How do you grip a protein surface that mixes exposed hydrophobic side chains with bare backbone groups and a charge? That is the problem on this LEA-2 subgroup domain-containing protein from Tenacibaculum (the sequence may be just one domain of it).

Target sequence: MKKKLIIGLIAGAGIYAAVKYQKVKESLNELSIKISGISNLKASFTQIRFNLSFVIHNPTNTHIGINTYKLLSLKQIKFYNKTNNAYLGTANVNFSNIQIPAKQTLEIKEVPTALPVKNILSNLALFKGNIEENLLIKLQFESLGKQFELIA

The 87-residue minibinder starts as: DYYDEYTIPYDGTEGIKYATLEFYTEDDKLYVRMTITFENGNKLELEKFLGKVESEEEYEKIRDEKLEEYIDFGEKILKEQEEAEKQ

This is the structural model for those sequences.
């Protein structure tokens, strides 16, 4: 009885955490992402640097990030060529305690980004149209010690 | 201040209008800049600081030492892009 009760409590706590985690994951998957701006574009022969602005829209009735212990952090932004999914680079960021109220939009402005220029030089087609429309970003979140990816 | 501009060879098959290579000084600082200009008006500018120069002779020496390297780099990039788009 005591051994089974302890095992049941541990298993129950693990199931509760997994259910809560799954709800966060499902809410994140409902979000939509759009690049809202690219500014201060400068390049060297090793890196292309710019400031990225983007919006995250929460179309759900659920407030994302309402729990107070920094349950949701944005850690990385991965960049791809939208046409062929070629990887362009990763920006490491440090945005903790992300909050996106139900039915609202969060704008994150002017995020410093540096990507290897060689990946851009292999993807010059990005510049043959609207650069913002030719880029795909993937957001790498961390919550409860686990990682999530959100695709724009 | 000193300035030289060169055209990077490009055959015009990829939506790129032209590409140029510039050597210039600003406040005794020597820079190299490669600019790819696209048919839609977009530009990609790559720039590097090459060091300080105090005379025209120093400028010309560094320019001449670097010219072939940067022209060849630009040609390679444009040719590789052309080949990638054929696939």
């Amino acid at each position: 009885m005591k051994k089974k009760l302890i095992i049941g409590l541990i298993a129950g706590a693990g199931i509760y955490a997994a259910v809560k985690y799954q709800k966060v994951k499902e809410s994140l998957n409902e979000l939509s992402i759009k690049i809202s701006g690219i500014s201060n574009l400068k390049a060297s022969f090793t890196q292309i640097r710019f400031n990225l602005s983007f919006v995250i829209h929460n179309p759900t009735n659920t407030h994302i990030g309402i729990n107070t212990y920094k349950l949701l952090s944005l850690k990385q932004i991965k960049f791809y060529n939208k046409t062929n999914n070629a990887y362009l680079g990763t920006a490491n960021v440090n945005f903790s305690n992300i909050q996106i109220p139900a039915k609202q939009t969060l704008e994150i402005k002017e995020v410093p980004t540096a990507l290897p220029v060689k990946n851009i030089l292999s993807n010059l087609a990005l510049f043959k149209g609207n650069i913002e429309e030719n880029l795909l970003i993937k957001l790498q979140f961390e919550s409860l010690g686990k990682q999530f990816e959100l695709i724009a | 201040d000193y300035y030289d501009e060169y055209t990077i060879p490009y055959d015009g098959t990829e939506g790129i209008k032209y590409a140029t290579l510039e050597f210039y000084t600003e406040d005794d600082k020597l820079y190299v800049r490669m600019t790819i200009t696209f048919e839609n008006g977009n530009k990609l500018e790559l720039e590097k600081f090459l060091g300080k120069v105090e005379s025209e002779e120093e400028y010309e020496k560094i320019r001449d030492e670097k010219l072939e390297e940067y022209i060849d780099f630009g040609e390679k990039i444009l040719k590789e892009q052309e080949e990638a788009e054929k696939q």

The site combines a target loop carrying A43, S44 and F45 with a helical stretch carrying L121, L124, F127 and K128. The binder meets it with two strands, a helix and nearby loops. All structures and effects on binding here are a prediction model's estimates, and none has been measured.

The first trial is Q81->D in the binder's helix. The glutamine rests on target L124 and hydrogen bonds to its backbone. The variant comes out far behind the starting design in the prediction, with no reliable binding pose. Aspartate is shorter and cannot donate that hydrogen bond, which may matter in this particular design.

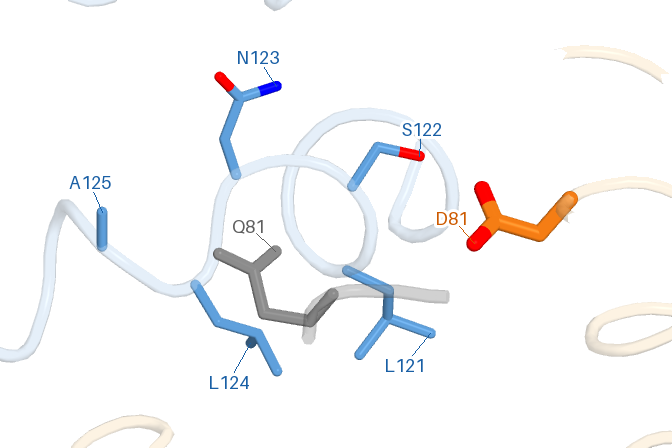
Q81->D overlaid on the earlier pose near target L121 to A125, with the old side chain gray, the new one orange and target residues blue. The close-ups each come from a single predicted structure, whose polar contacts are dashed; a bond that most other predictions lack is treated as absent in the text.

Next comes V32->L, at a binder strand position that only grazes target F45. This is computed to be very unfavorable, and the model cannot place the binder with confidence. Leucine is larger and less suited to a strand than the beta-branched valine, so it may disturb the binder's own packing.

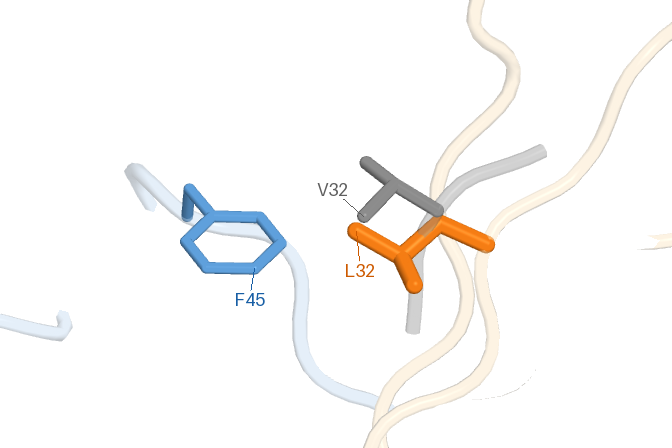
V32->L overlaid on the earlier pose, with target F45.

G12->P alters a binder loop residue that has no consistent contact with the target. The change is predicted to stabilize the complex and is carried forward. Proline makes no consistent contact either, so the interface offers no direct explanation. Its ring restricts the backbone, and a stiffer loop may cost less to hold in place.

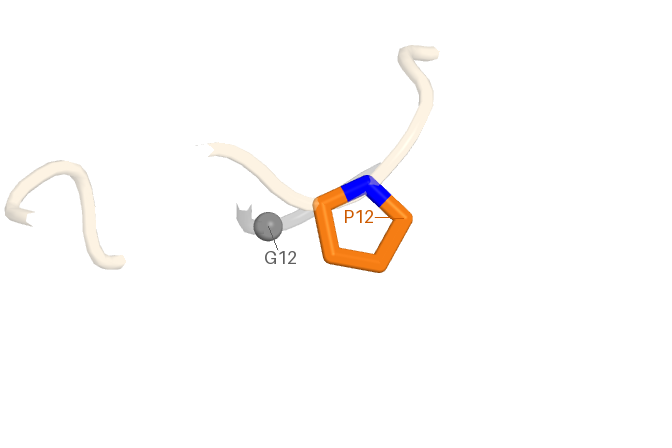
G12->P, with no target residue close enough to draw.

In the binder's third strand, M34->L replaces a methionine that lies against target F45. This comes out ahead in the prediction and joins P12 in the best design so far. Leucine keeps the same contact. It is similarly hydrophobic but has fewer rotatable bonds, so it plausibly gives the aromatic ring a better-defined surface.

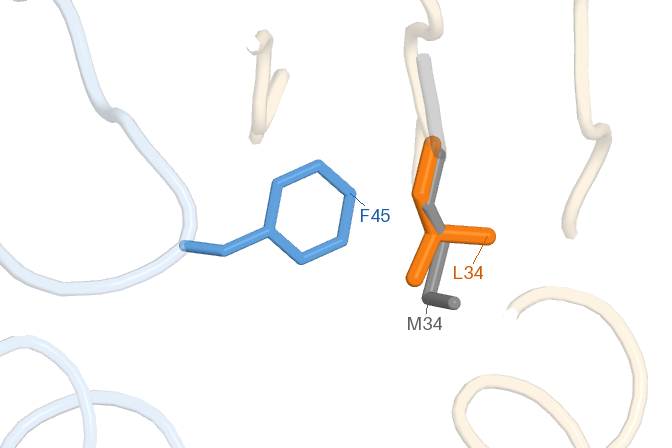
M34->L beside target F45.

E14->Q removes a charge from the binder's loop, where the glutamate makes a backbone hydrogen bond to target K128. The change is expected to hurt. That bond survives, and binder N42 and L46 even pick up contacts with target F127 and S44, respectively. The contacts therefore don't explain the loss, though weaker attraction to the positive lysine might.

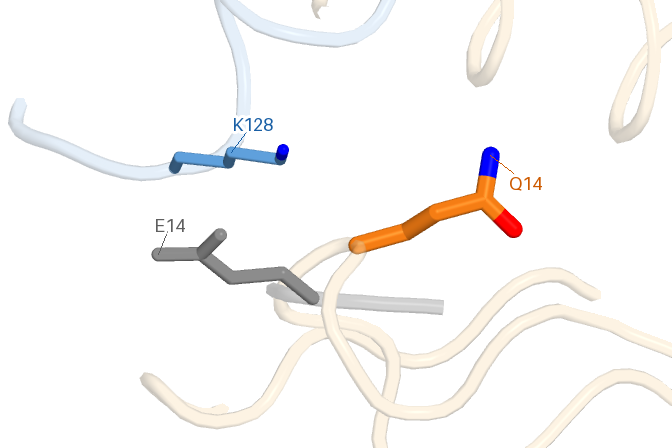
E14->Q beside target K128.

Binder N40, another loop residue, leans on target K128 and hydrogen bonds to the backbone of both F127 and K128. The trial N40->D is predicted to destabilize the complex severely, leaving no dependable pose. The likely reason is that asparagine's amide donates to backbone carbonyls at the end of the target helix. Aspartate has nearly the same shape but would face those oxygens with a negative charge.

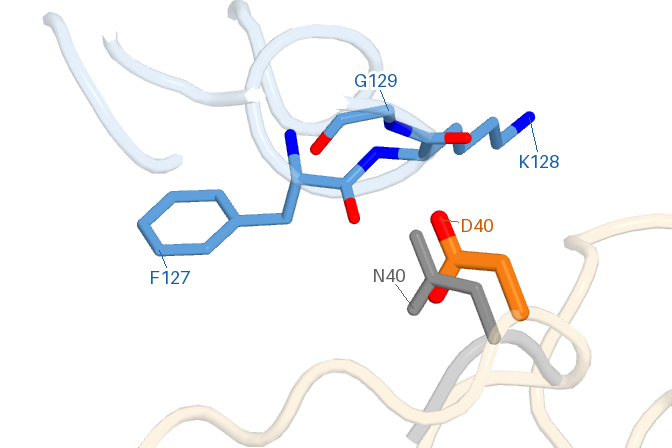
N40->D overlaid on the earlier pose, with target F127, K128 and G129.

F38->L swaps out a binder strand residue whose ring spans target L124, F127 and K128. It falls far behind in the prediction. Leucine reaches only F127. Although binder L46 gains a contact with target S44, binder I36 loses target L124, and the hydrogen bonds from binder E14 to target K128 and binder N42 to target G129 disappear. The broad ring seems to seat this whole region.

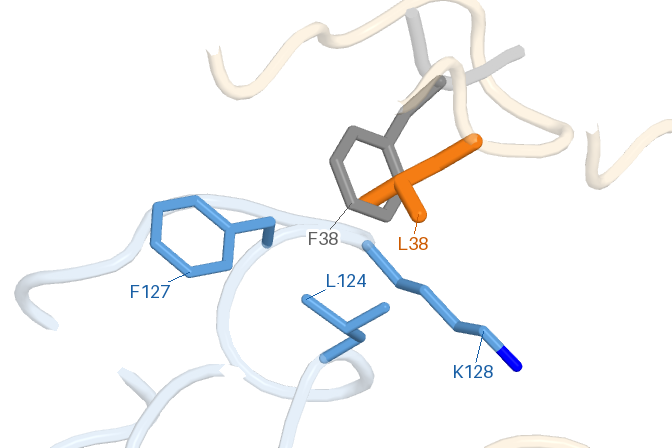
F38->L with target L124, F127 and K128.

On the binder's fourth strand, E47->D shortens a residue that pairs backbone to backbone with target A43. The predicted result is essentially unchanged, and E47 stays. Aspartate retains the hydrogen bond, while binder L46 adds a contact with target S44. A main-chain interaction presumably cares little about this difference in side-chain length.

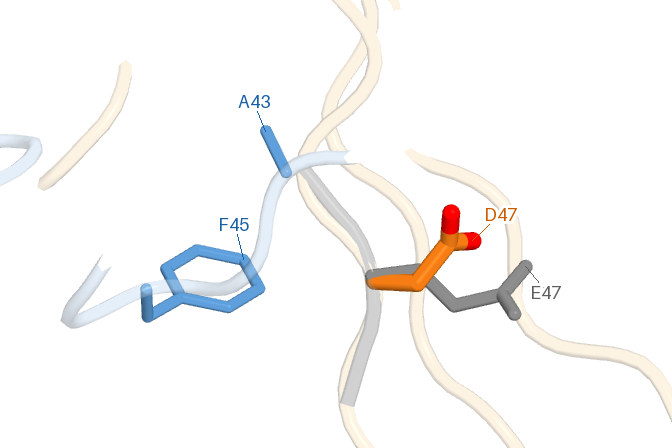
E47->D near target A43 and F45.

Y70->W enlarges an aromatic residue on the binder's helix that sits against target F45. The change is computed to be strongly unfavorable, and no convincing bound arrangement emerges. Target F45 is already surrounded by binder L34, L46, K48 and F73, so there may be no room for an indole.

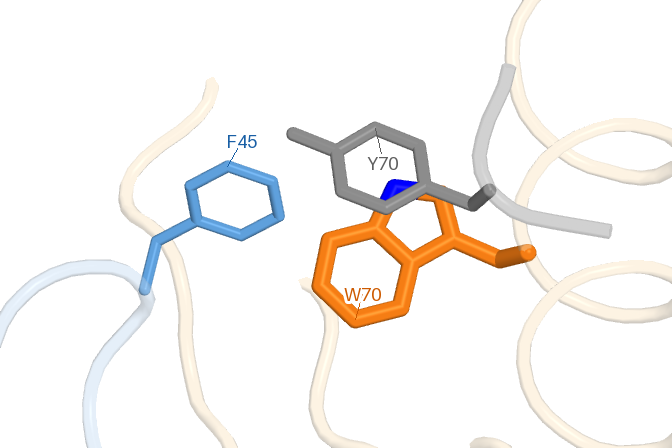
Y70->W beside target F45.

With E45->L, a binder strand residue that just brushes target A43 becomes hydrophobic. This is expected to hurt a great deal. Leucine still hardly reaches A43, and the contacts don't account for the drop. Possibly it leaves a greasy side chain in solvent where a charged one suited the binder better.

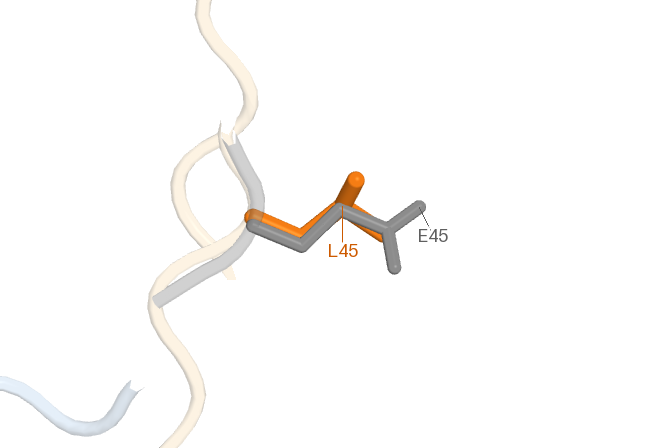
E45->L, with no target residue near enough to be shown.

V32->M revisits the binder valine at the fringe of target F45. The prediction puts it well behind the best design so far, without a trustworthy pose. Both leucine and methionine have now fared badly here, which suggests that the position needs something compact or beta-branched, perhaps for the sake of the binder's fold.

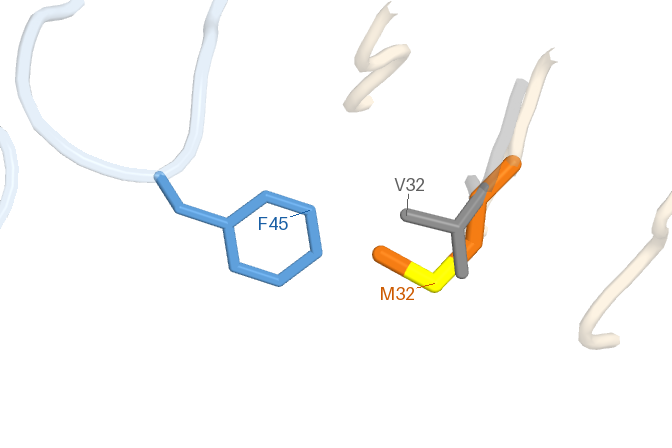
V32->M overlaid on the earlier pose, with target F45.

F38->Y adds a hydroxyl to the binder ring that covers target L124, F127 and K128. It is predicted to be highly destabilizing, and the binder's placement becomes uncertain. The hydroxyl may clash or be buried without a partner. Taken with the leucine result, this points to a space closely matched to phenylalanine.

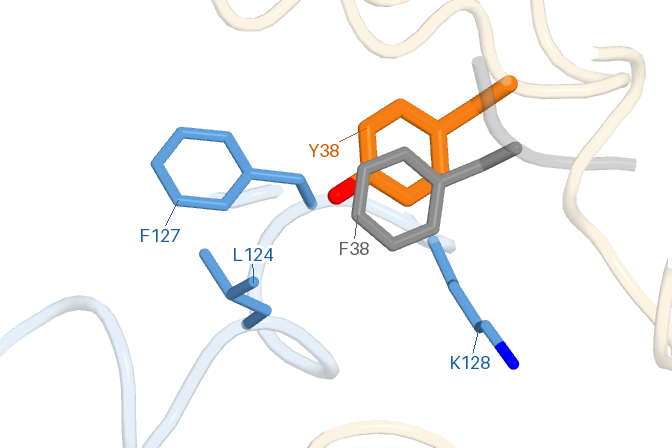
F38->Y with target L124, F127 and K128.

Binder K48 lies along target F45 from the fourth strand, and the next trial is K48->W. This is computed to be very unfavorable, with no well-defined complex. Lysine can lay its slender chain against a ring while keeping its charge in water. A rigid, bulky tryptophan probably cannot fit the same way.

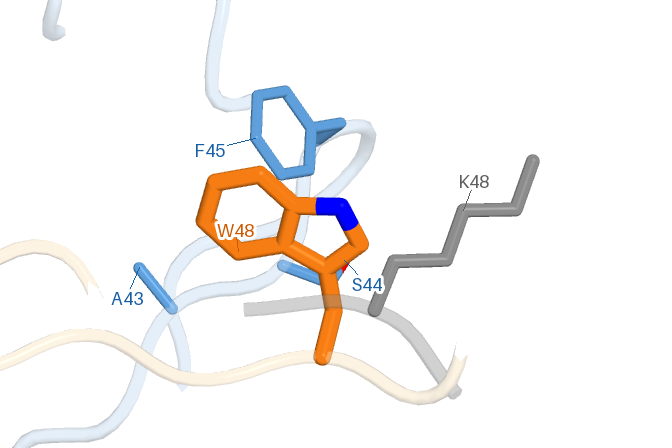
K48->W overlaid on the earlier pose, with target A43, S44 and F45.

L46->Y changes a residue on the same binder strand that contacts both target F45 and L121. The variant lands far behind in the prediction and has no credible pose. Leucine bridges the loop and helix halves of the site, where a longer ring with a polar tip could push the partners apart.

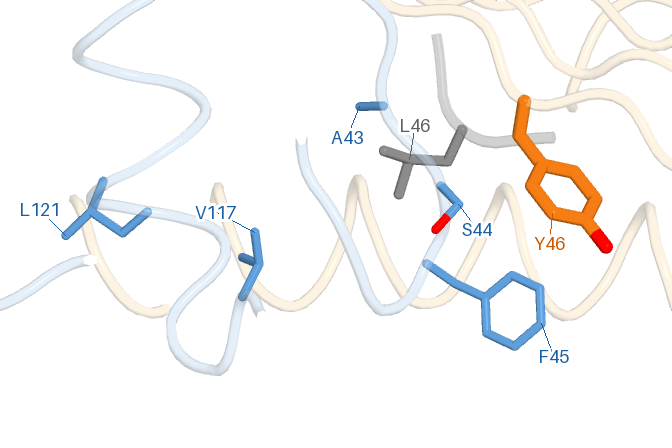
L46->Y among target A43, S44, F45, V117 and L121.

Q81->D is now tried on the binder carrying P12 and L34, in which the glutamine touches target L124 but shows no hydrogen bond to it. The change is predicted to stabilize the complex and is kept. Aspartate still touches L124 and forms a salt bridge with target K128. Binder I16 gains a contact with that lysine and binder L46 one with target S44, while binder N40 loses its hydrogen bond to the K128 backbone.

The salt bridge is the likely benefit, yet the same change did very badly in the starting design. Perhaps the glutamine had less to lose once its hydrogen bond was gone. These trials cannot tell us whether P12, L34 or the pair accounts for the reversal.

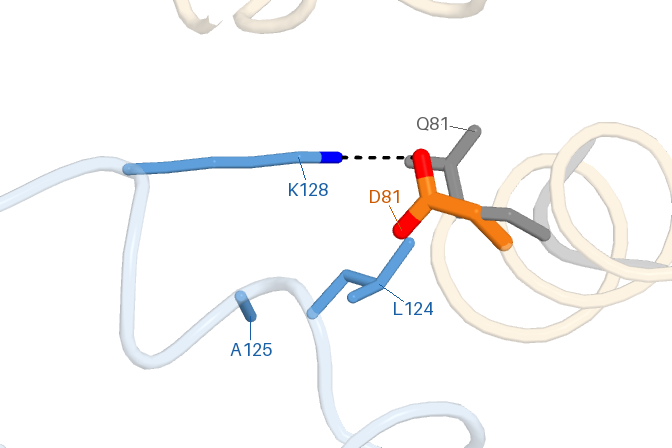
Q81->D with target L124, A125 and K128.

One turn back along the binder's helix, I77->S replaces an isoleucine that presses on target L121. This is expected to do serious harm, and the model finds no settled pose. A small polar serine would probably leave a gap beside the leucine, and it is also a poorer helix former.

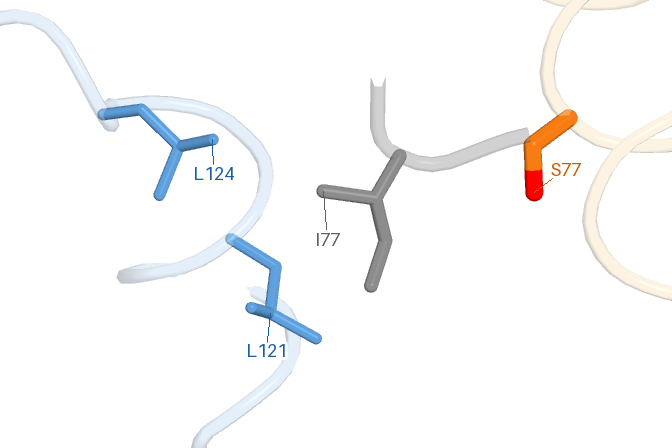
I77->S overlaid on the earlier pose, with target L121 and L124.

K48->E reverses the charge of the binder lysine alongside target F45. It too is predicted to destabilize the complex greatly, with the binding mode left unresolved. Glutamate offers less hydrocarbon and a negative charge, a poor match for an aromatic face. Given the tryptophan result, lysine's combination of reach, flexibility and positive charge may be what counts.

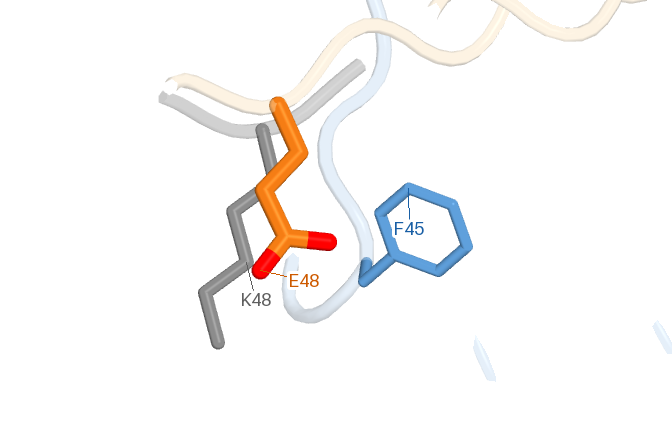
K48->E overlaid on the earlier pose, with target F45.

T13->S trims a methyl group from a binder loop residue in marginal contact with target K128. The prediction is about level, so T13 remains. Serine does form a hydrogen bond to K128, but an exposed bond like this competes with water and may bring little net gain.

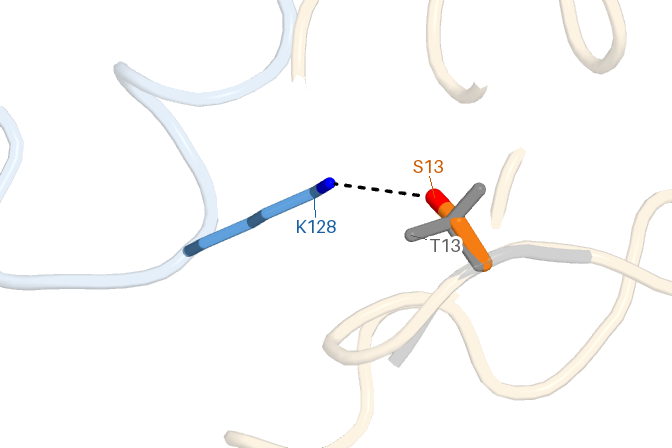
T13->S beside target K128.

In the same binder loop, G15->R puts a long cationic side chain on a glycine that scarcely touches target K128. The change is computed to be strongly unfavorable. Arginine reaches target L124 and A125, but binder I16 and F38 lose their contacts with target K128, and binder I36 loses target L124. It appears to displace useful packing, and its charge may also repel the lysine.

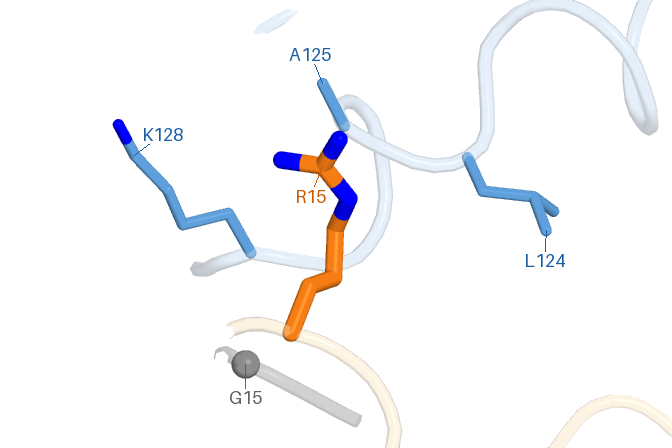
G15->R with target L124, A125 and K128.

The best design overall carries G12->P, M34->L and Q81->D. It comes out far ahead of the start in the prediction, and its interface is modelled with confidence.

Final sequence: DYYDEYTIPYDPTEGIKYATLEFYTEDDKLYVRLTITFENGNKLELEKFLGKVESEEEYEKIRDEKLEEYIDFGEKILKEDEEAEKQ

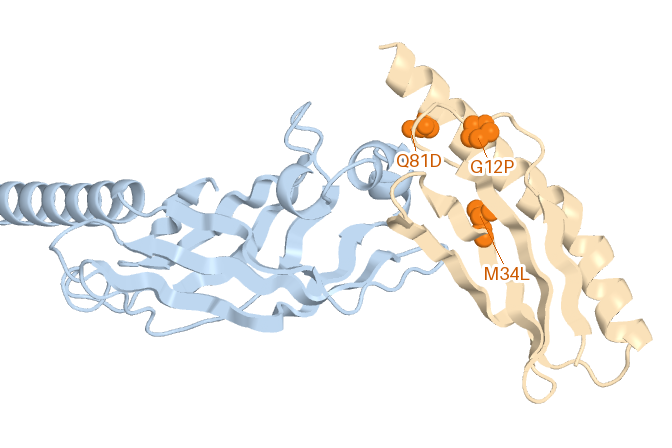
The whole final complex, with the target pale blue, the binder pale orange and the side chains that differ from the start as orange spheres.

For this target, the predictions favor closely fitted hydrophobic packing. Target F45 is enclosed by binder L34, L46, K48, Y70 and F73, with leucine preferred to methionine at 34 and lysine preferred to tryptophan or glutamate at 48. Target L121 takes nonpolar side chains at binder positions 46, 73 and 77. Binder F38 covers target L124, F127 and K128, supported by I36 and L44, and is best left as phenylalanine.

Around that packing, the predictions favor a neutral hydrogen-bond donor at binder N40, which joins binder N42 in engaging the backbone at the end of the target helix. Binder position 47 pairs through its backbone with target A43 and accepts either acidic residue. Target K128 makes salt bridges with binder D81 and E85, although D81 is favored only in the design with P12 and L34. The nearby binder loop does best with proline at 12, glutamate at 14 and glycine at 15.

The changes to avoid, by these predictions, are extra bulk at binder positions 15, 32, 46, 48 and 70, a small polar residue at 77, a negative charge at 40 or 48, and leucine in place of the peripheral binder E45.